# Antibody mutations against an IrrE N-terminal-like domain-containing protein

Target, an IrrE N-terminal-like domain-containing protein: MDELITYLINWGFDHGFGVTFTDQLPTSLAGFSSQKDKAVWINTSWRNKPEYGFVVAHEMGHLIGGDEGINRYSSPSLSIKNEYAANVYGVKLIKNYASRQDIEINNRTAFCQTFGIPLVLADLI

Starting antibody Fv, numbered sequentially along each chain: VH: QVQLVQSGAEVKKPGASVKVSCKAFGYNFLNSYAHWVRQAPGQGLEWVGWILLRLHLTNYAQKFQGRVTMTRDTSISTAYMELSRLRSDDTAVYYCARLSDIGLNFNIWGQGTMVTVSS VL: DIQMTQSPSSVSASVGDRVTIACRASESISSWLNWYQQRPGKAPQLLIYAASTLQSGVPSRFSGSGSGTDFTLTINSLQPEDFATYYCQQGGGRNITFGGGTKLEIK

In silico complex, binder last:
């Protein structure tokens, strides 16, 4: 997990995006991105800590997609267009990390559990 | 006042190690990245690496992989950089700097720590 | 790694002159370029970030421009306190590289 988070932080830096971890967010909010600030904020008080890597990757999807304003994340959405696109991009980033590390996991559920991806997104693997 | 205050000058022999400290005042130290940048006498600036203090995540420049270790003590708002197996070409001023979360720049620098490696 | 080529390496100028310093990246870095001033014996200080945004407290005689690979720092009407070394820097936190520096000296 630490290696995945470090990879995503550095991927963000390569694209002009910052990742900040903060204790100043309500517990219902996992994180958000701001296109104006070119940054992602992650809630250190969020109880679902194994998903931090995916939350970072999802929010990077919003920044790459040019989604304006503040893009909040609390849970995955399959029906909101920009949220689905950010899910797809976030999964793509994590798959790229796995490939670069020569990590092969042939089961979609096991892949999601290994990298903290919500199981509702297993079909995107 | 927001500032970074570094430990004093060090003189070391080749093969030794040095540990430089950087204490933060007046900002949320835990949520910040501390970067280390060095400057050999009469030379330009060279990036060494960063540490994300809250999670103790680190990233080092390739040149320093295997010789540098960055740590922190959150109870005293202090970051550390340790460089091992010192060589004479490690003689430099070592700076710590804060990465701004707006615009990705070094808006706060420590005063620098001179490390001299000589036999 | 992205190499930053800074020119000139030194320049002599007089108070009141206009000086231009160039920085070229080996590949496109969009507008993710910062400029620093370093006076002798002191830590670098941020002048400009995101290619053209002045840091708070920096005099308006400093300006930055460029995007992609070619960037310029301009100092209009040099003042005595502007004689220092100037560095460009690319990167937000990974594989950060600095230009070689431009020493600005009194003519």
């Amino acid at each position: 997990m630490d290696e995945l988070i470090t990879y995503l932080i550095n991927w963000g830096f390569d694209h002009g995006f910052g990742v900040t971890f903060t204790d100043q967010l309500p517990t219902s909010l996992a994180g958000f991105s701001s296109q104006k600030d070119k940054a992602v904020w992650i809630n250190t008080s969020w109880r679902n800590k194994p998903e931090y890597g995916f939350v970072v990757a999802h929010e990077m999807g919003h920044l790459i997609g040019g989604d304006e304003g503040i893009n909040r994340y609390s849970s995955p959405s399959l029906s909101i267009k920009n949220e689905y696109a950010a899910n797809v991009y976030g999964v793509k980033l994590i798959k790229n990390y796995a490939s670069r590390q020569d990590i092969e996991i042939n089961n979609r559920t096991a892949f999601c559990q290994t990298f903290g991806i919500p199981l509702v997104l297993a079909d995107l693997i | 006042q927001v500032q970074l205050v570094q430990s004093g000058a060090e003189v070391k022999k080749p093969g030794a190690s040095v540990k430089v400290s950087c204490k933060a005042f007046g900002y949320n130290f835990l949520n910040s990245y501390a970067h280390w940048v060095r400057q050999a006498p009469g030379q330009g600036l060279e990036w060494v690496g960063w540490i994300l203090l809250r999670l103790h995540l680190t990233n080092y420049a390739q040149k320093f992989q295997g010789r540098v270790t960055m740590t922190r003590d959150t109870s005293i708002s202090t970051a550390y950089m340790e460089l091992s197996r010192l060589r004479s070409d490690d003689t430099a001023v070592y700076y710590c700097a804060r990465l701004s979360d707006i615009g990705l720049n070094f808006n706060i620098w420590g005063q620098g720590t001179m490390v001299t490696v000589s036999s | 790694d992205i190499q930053m080529t800074q020119s000139p390496s030194s320049v002599s100028a007089s108070v009141g002159d206009r000086v231009t310093i160039a920085c070229r990246a080996s590949e496109s870095i969009s507008s993710w370029l910062n400029w620093y001033q370093q006076r002798p014996g002191k830590a670098p200080q941020l002048l400009i970030y995101a290619a053209s945004t002045l840091q708070s407290g920096v005099p308006s005689r400093f300006s930055g421009s460029g995007s992609g690979t070619d960037f310029t720092l301009t100092i209009n009407s040099l003042q005595p306190e502007d004689f220092a070394t100037y560095y460009c820097q690319q990167g937000g936190g990974r594989n950060i590289t600095f230009g070689g520096g431009t020493k600005l000296e009194i003519k």

All structures and outcomes here are computed predictions, with no experimental confirmation.

## Heavy-chain N31->V and Y33->E

Q: Heavy-chain N31 touches target F21, while heavy-chain Y33 lies against target I9 and F13 and hydrogen-bonds to the V19 backbone. Can N31->V with Y33->E be regarded as beneficial?

A: No, the pair is predicted to be highly detrimental. No reliable pose emerges. Putting a charge beside hydrophobic residues may be costly, but the two effects cannot be separated.

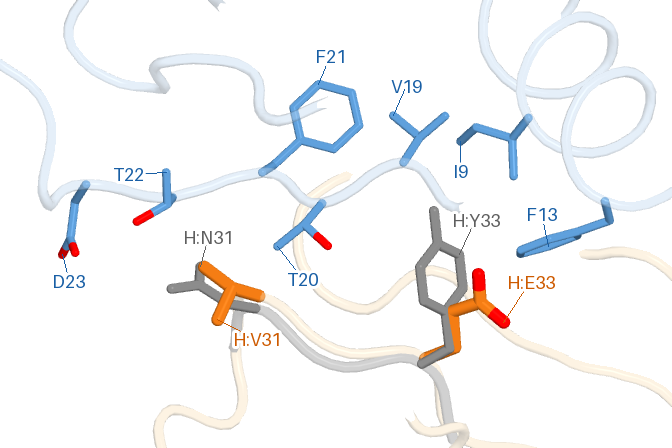
Heavy-chain N31->V and Y33->E overlaid on the earlier pose near target I9, F13 and F21, with old side chains gray, new ones orange and target residues blue. Dashes in these pictures mark polar contacts in a single prediction; a bond that most other predictions lack is treated as absent in the text.

## Heavy-chain R54->T and L55->N

Q: Heavy-chain R54 forms a salt bridge with target D23 and touches T44; heavy-chain L55 meets target F21. Would this double mutant be a stronger or weaker candidate?

A: Much weaker, the prediction suggests. Its placement is uncertain, and losing both a charge pair and a hydrophobic contact may be why.

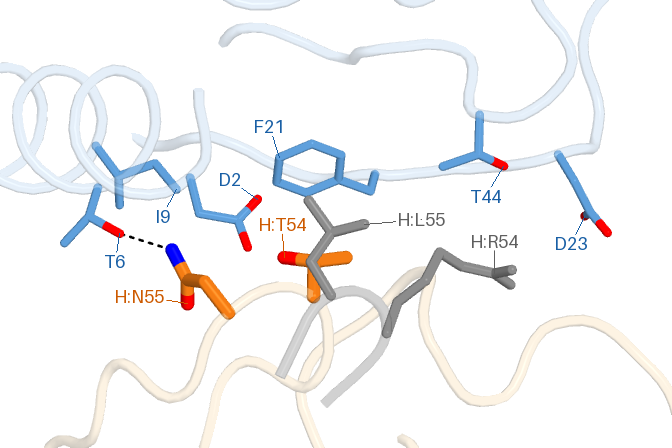
Heavy-chain R54->T and L55->N near target F21, D23 and T44.

## Light-chain W32->F

Q: Light-chain W32, in CDR-L1, rests against target H15 and G16. Does the W32->F mutant hold on as well as before?

A: No, its predicted hold is far poorer, with no dependable pose. The contacts do not explain why this conservative change costs so much.

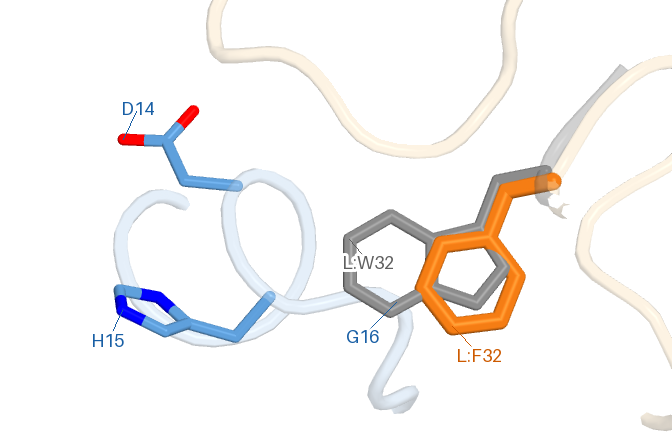
Light-chain W32->F near target H15 and G16.

## Light-chain W32->A

Q: Alanine removes the light-chain ring that touches target H15 and G16. Is binding worse or better with W32->A?

A: Better, as modelled, and this becomes the baseline. A32 makes no lasting contact, but light-chain G93 and R94 gain backbone hydrogen bonds to target F13 and D14, respectively, and heavy-chain Y33 now leans on target V19. Removing the ring, rather than merely shrinking it, may let CDR-L3 settle closer.

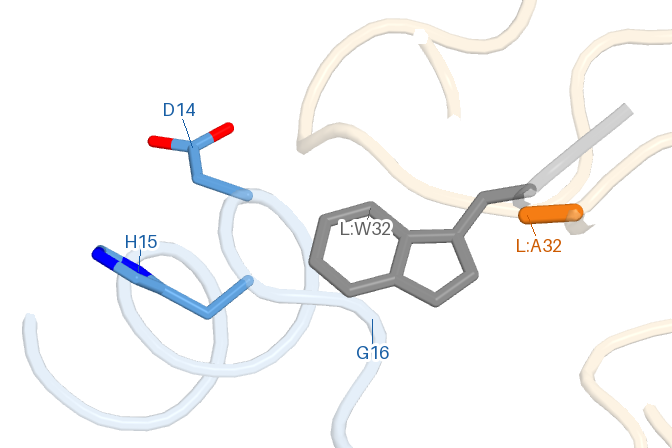
Light-chain W32->A near target D14, H15 and G16.

## Heavy-chain Y33->S

Q: Heavy-chain Y33, in CDR-H1, contacts target I9, F13 and V19 and bonds to the V19 backbone. Can Y33->S be considered beneficial?

A: No, it is computed to be very harmful, leaving no trustworthy pose. Serine keeps a hydroxyl but probably lacks the ring's reach and packing surface.

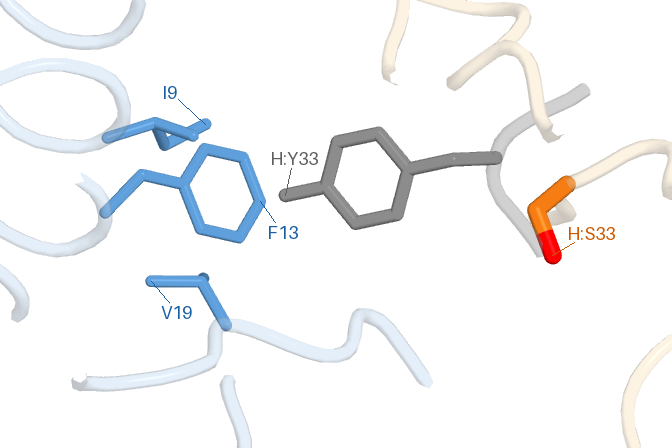
Heavy-chain Y33->S near target I9, F13 and V19.

## Light-chain G93->S

Q: Light-chain G93 shares a backbone-to-backbone hydrogen bond with target F13. Would G93->S make a stronger or weaker candidate?

A: Far weaker, by prediction, and the complex is unresolved. This part of CDR-L3 may need glycine's small size or unusual backbone angles.

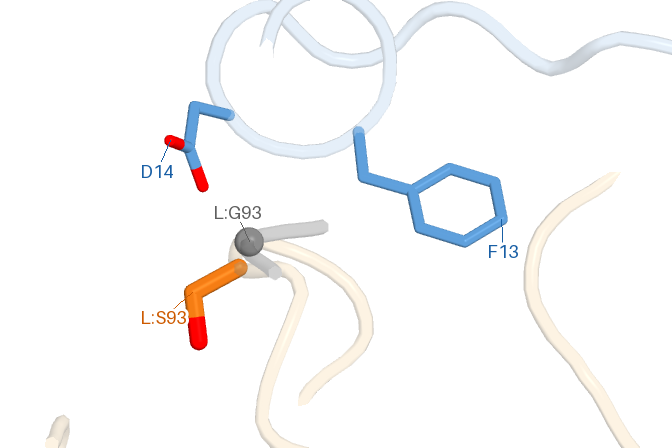
Light-chain G93->S near target F13 and D14.

## Heavy-chain N31->D

Q: Heavy-chain N31, in CDR-H1, touches target F21. Does the N31->D mutant still hold on as well?

A: Yes, and its predicted hold is far better, making it the baseline. D31 instead contacts and hydrogen-bonds to target T22. That bond apparently outweighs repulsion from nearby target D23.

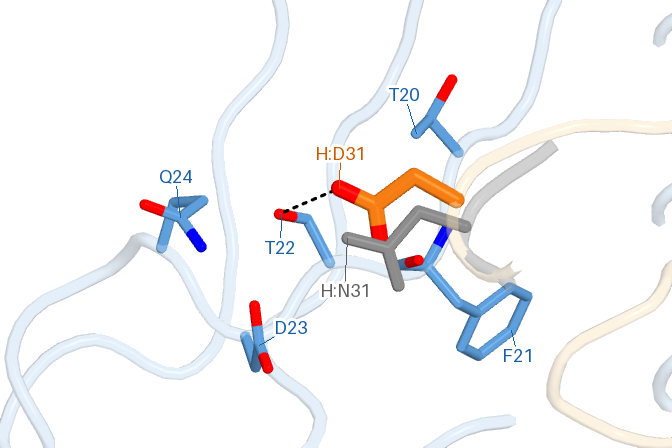
Heavy-chain N31->D near target F21, T22 and D23.

## Heavy-chain L104->Q and light-chain R94->S

Q: Heavy-chain L104 touches target F13 and G16. Light-chain R94 touches target N10 and D14, holding the latter by a salt bridge and a backbone hydrogen bond. Is binding worse or better with both mutations?

A: Much worse, as predicted. Q104 retains only target F13. S94 keeps the target N10 contact and the backbone bond but loses the salt bridge. Either mutation could be responsible.

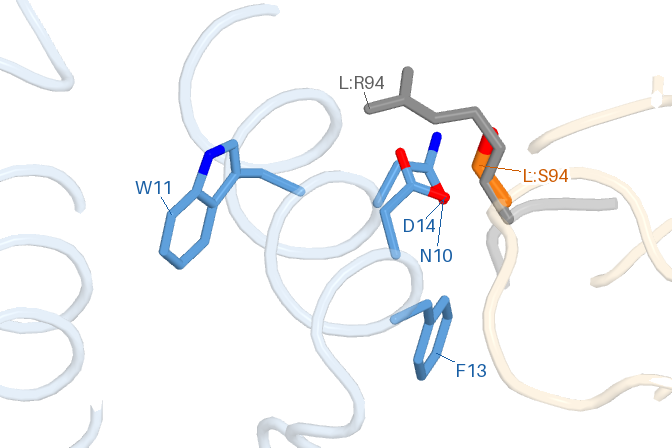
Light-chain R94->S near target N10 and D14.

## Heavy-chain L57->V

Q: Heavy-chain L57, in CDR-H2, lies against D2 and I5 on a target helix. Can L57->V be regarded as beneficial?

A: No, predicted binding suffers greatly. V57 touches target T6 instead, and heavy-chain W50 and N59 lose their hydrogen bonds to target N10. The shorter side chain may shift the loop against the helix.

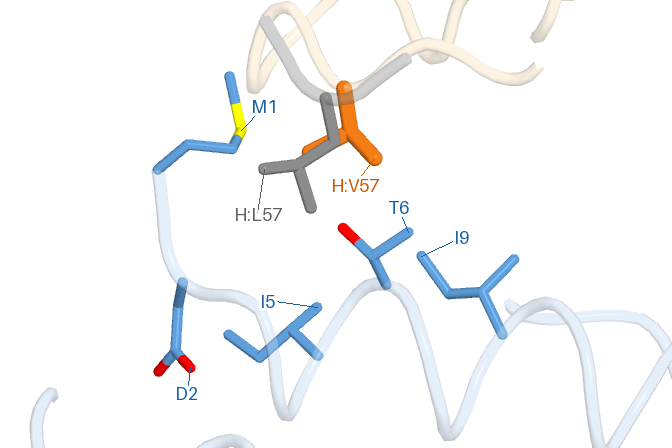
Heavy-chain L57->V near target D2, I5 and T6.

## Heavy-chain N59->H and light-chain I96->F

Q: Heavy-chain N59 hydrogen-bonds to target N10, while light-chain I96 has no consistent contact. Would this double mutant be a stronger or weaker candidate?

A: Stronger, the prediction suggests, and both mutations join the baseline. H59 keeps the bond and adds packing against target N10, F96 reaches target F13, and heavy-chain L104 regains target F17. The rings may fill the interface better, though neither can be credited alone.

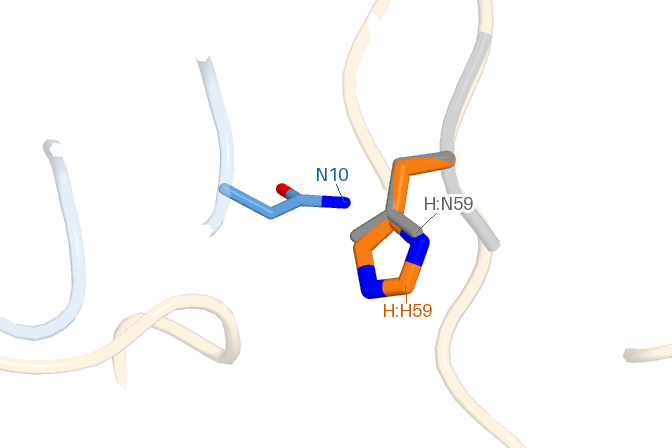
Heavy-chain N59->H beside target N10.

## Light-chain G91->V and F96->L

Q: In CDR-L3, light-chain G91 grazes target F13 and G16, and light-chain F96 rests on target F13. Does this double mutant hold on as well?

A: No, it is expected to hold far less well, and it has no reliable placement. Valine may crowd the loop, or leucine may poorly replace the aromatic contact.

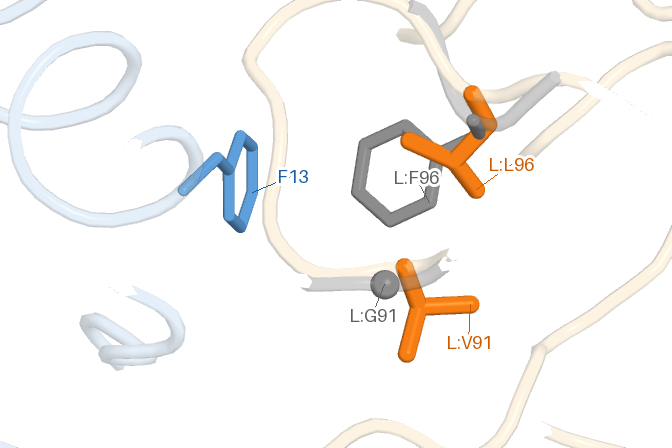
Light-chain G91->V and F96->L overlaid on the earlier pose near target F13.

## Heavy-chain L30->I and R54->G

Q: Heavy-chain L30 brushes target F21. Heavy-chain R54 bonds to the target's F21 backbone, pairs with D23 and touches T44. Is binding worse or better with L30->I and R54->G?

A: Far worse, as modelled. I30 only skims target F21 and D23, and G54 has no stable contact. Heavy-chain I102 and L104 lose target D37 and F17, respectively. Losing arginine is a plausible cause, though it is not tested alone.

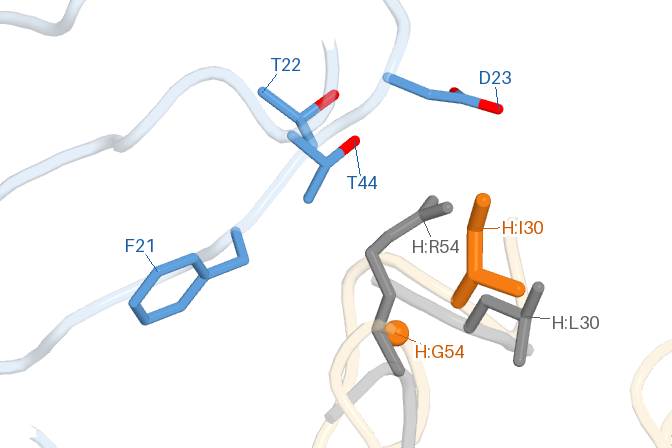
Heavy-chain L30->I and R54->G near target F21, D23 and T44.

## Heavy-chain Y33->L

Q: Heavy-chain Y33 still contacts target I9, F13 and V19 and bonds to the V19 backbone. Can Y33->L be considered beneficial?

A: No, it is predicted to be severely detrimental, with no convincing pose. Hydrophobicity alone seems insufficient; taken with the serine result, this suggests that ring and hydroxyl work together.

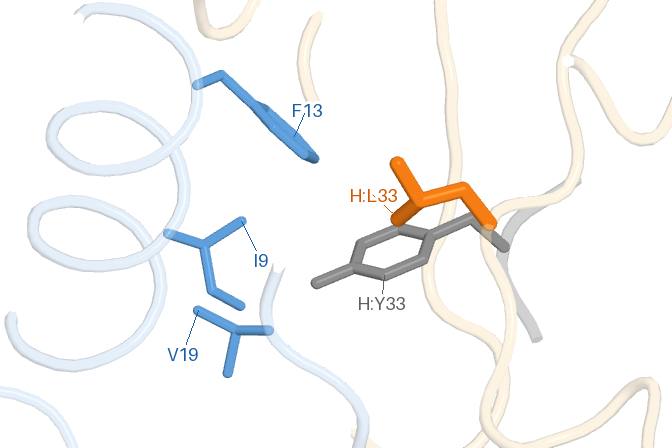
Heavy-chain Y33->L overlaid on the earlier pose near target I9, F13 and V19.

## Light-chain F96->Y

Q: Light-chain F96 sits against target F13. Would adding a hydroxyl through F96->Y give a stronger or weaker candidate?

A: Much weaker, by prediction. Y96 still touches target F13, but light-chain G93 loses its backbone bond, and heavy-chain I102 and L104 lose target D37 and F17. The hydroxyl may fit poorly here and displace neighboring loops.

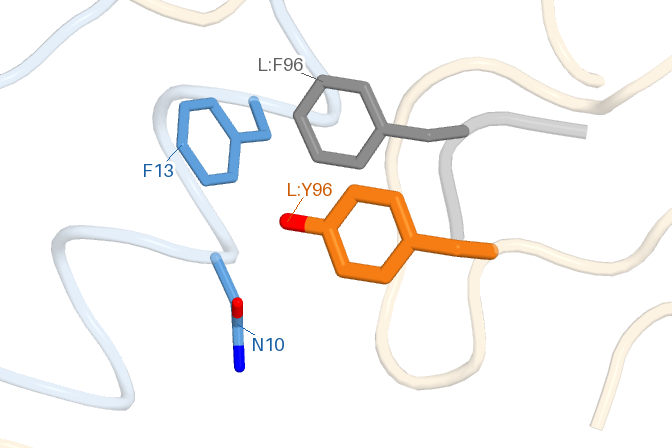
Light-chain F96->Y near target N10 and F13.

## Heavy-chain I102->R and L104->D

Q: In CDR-H3, heavy-chain I102 touches target D37, and heavy-chain L104 covers target F13, G16 and F17. Does this double mutant hold on as well?

A: No, its computed hold is far weaker. R102 gains a salt bridge with target D37, but D104 makes no lasting contact. Heavy-chain Y33 loses packing against target V19, and light-chain G93 loses its backbone bond. The lost hydrophobic cover probably outweighs the new charge pair.

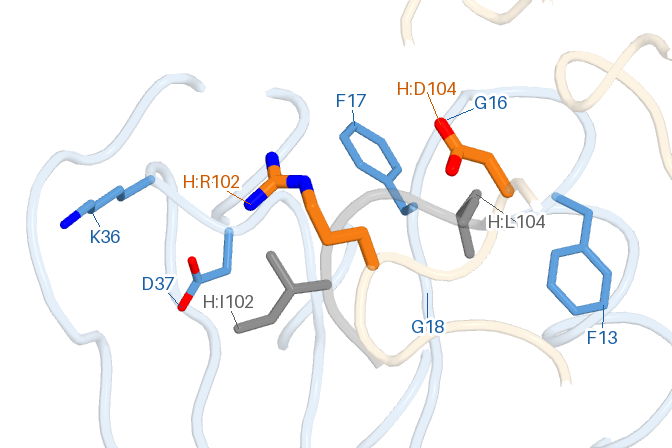
Heavy-chain I102->R and L104->D near target F13, G16, F17 and D37.

## What this target wants from a binder

The best design carries heavy-chain N31->D and N59->H with light-chain W32->A and I96->F, and is predicted to bind far better than the start.

Its sequence: VH: QVQLVQSGAEVKKPGASVKVSCKAFGYNFLDSYAHWVRQAPGQGLEWVGWILLRLHLTHYAQKFQGRVTMTRDTSISTAYMELSRLRSDDTAVYYCARLSDIGLNFNIWGQGTMVTVSS VL: DIQMTQSPSSVSASVGDRVTIACRASESISSALNWYQQRPGKAPQLLIYAASTLQSGVPSRFSGSGSGTDFTLTINSLQPEDFATYYCQQGGGRNFTFGGGTKLEIK

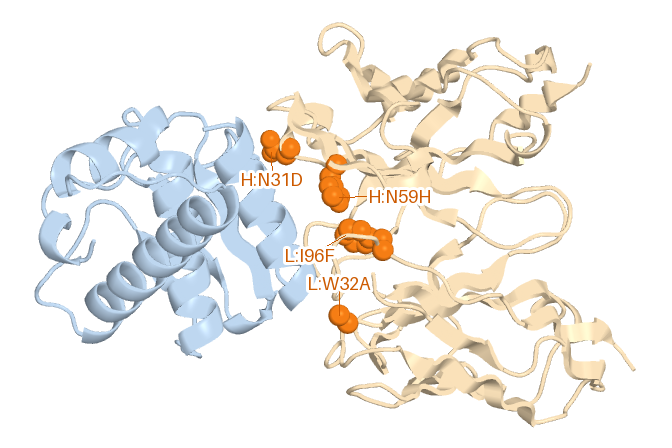
The final complex, with the target pale blue, the binder pale orange and side chains that differ from the start as orange spheres.

The predictions favor aromatic and aliphatic side chains around target F13: heavy-chain Y33, W50, L99 and L104, and light-chain F96. Heavy-chain L52 and L55 cover target F21, while heavy-chain L57 reaches target D2 and I5.

Around this core they favor polar partners: heavy-chain D31 for target T22, heavy-chain H59 for target N10, and arginines at heavy-chain 54 and light-chain 94 for target D23 and D14. Small residues suit light-chain 32 (alanine) and 93 (glycine).

They disfavor replacing heavy-chain Y33, shortening heavy-chain L57, an aromatic ring at light-chain 32 and tyrosine at light-chain 96. On the evidence of double mutants only, they also disfavor removing either arginine or making heavy-chain L104 polar.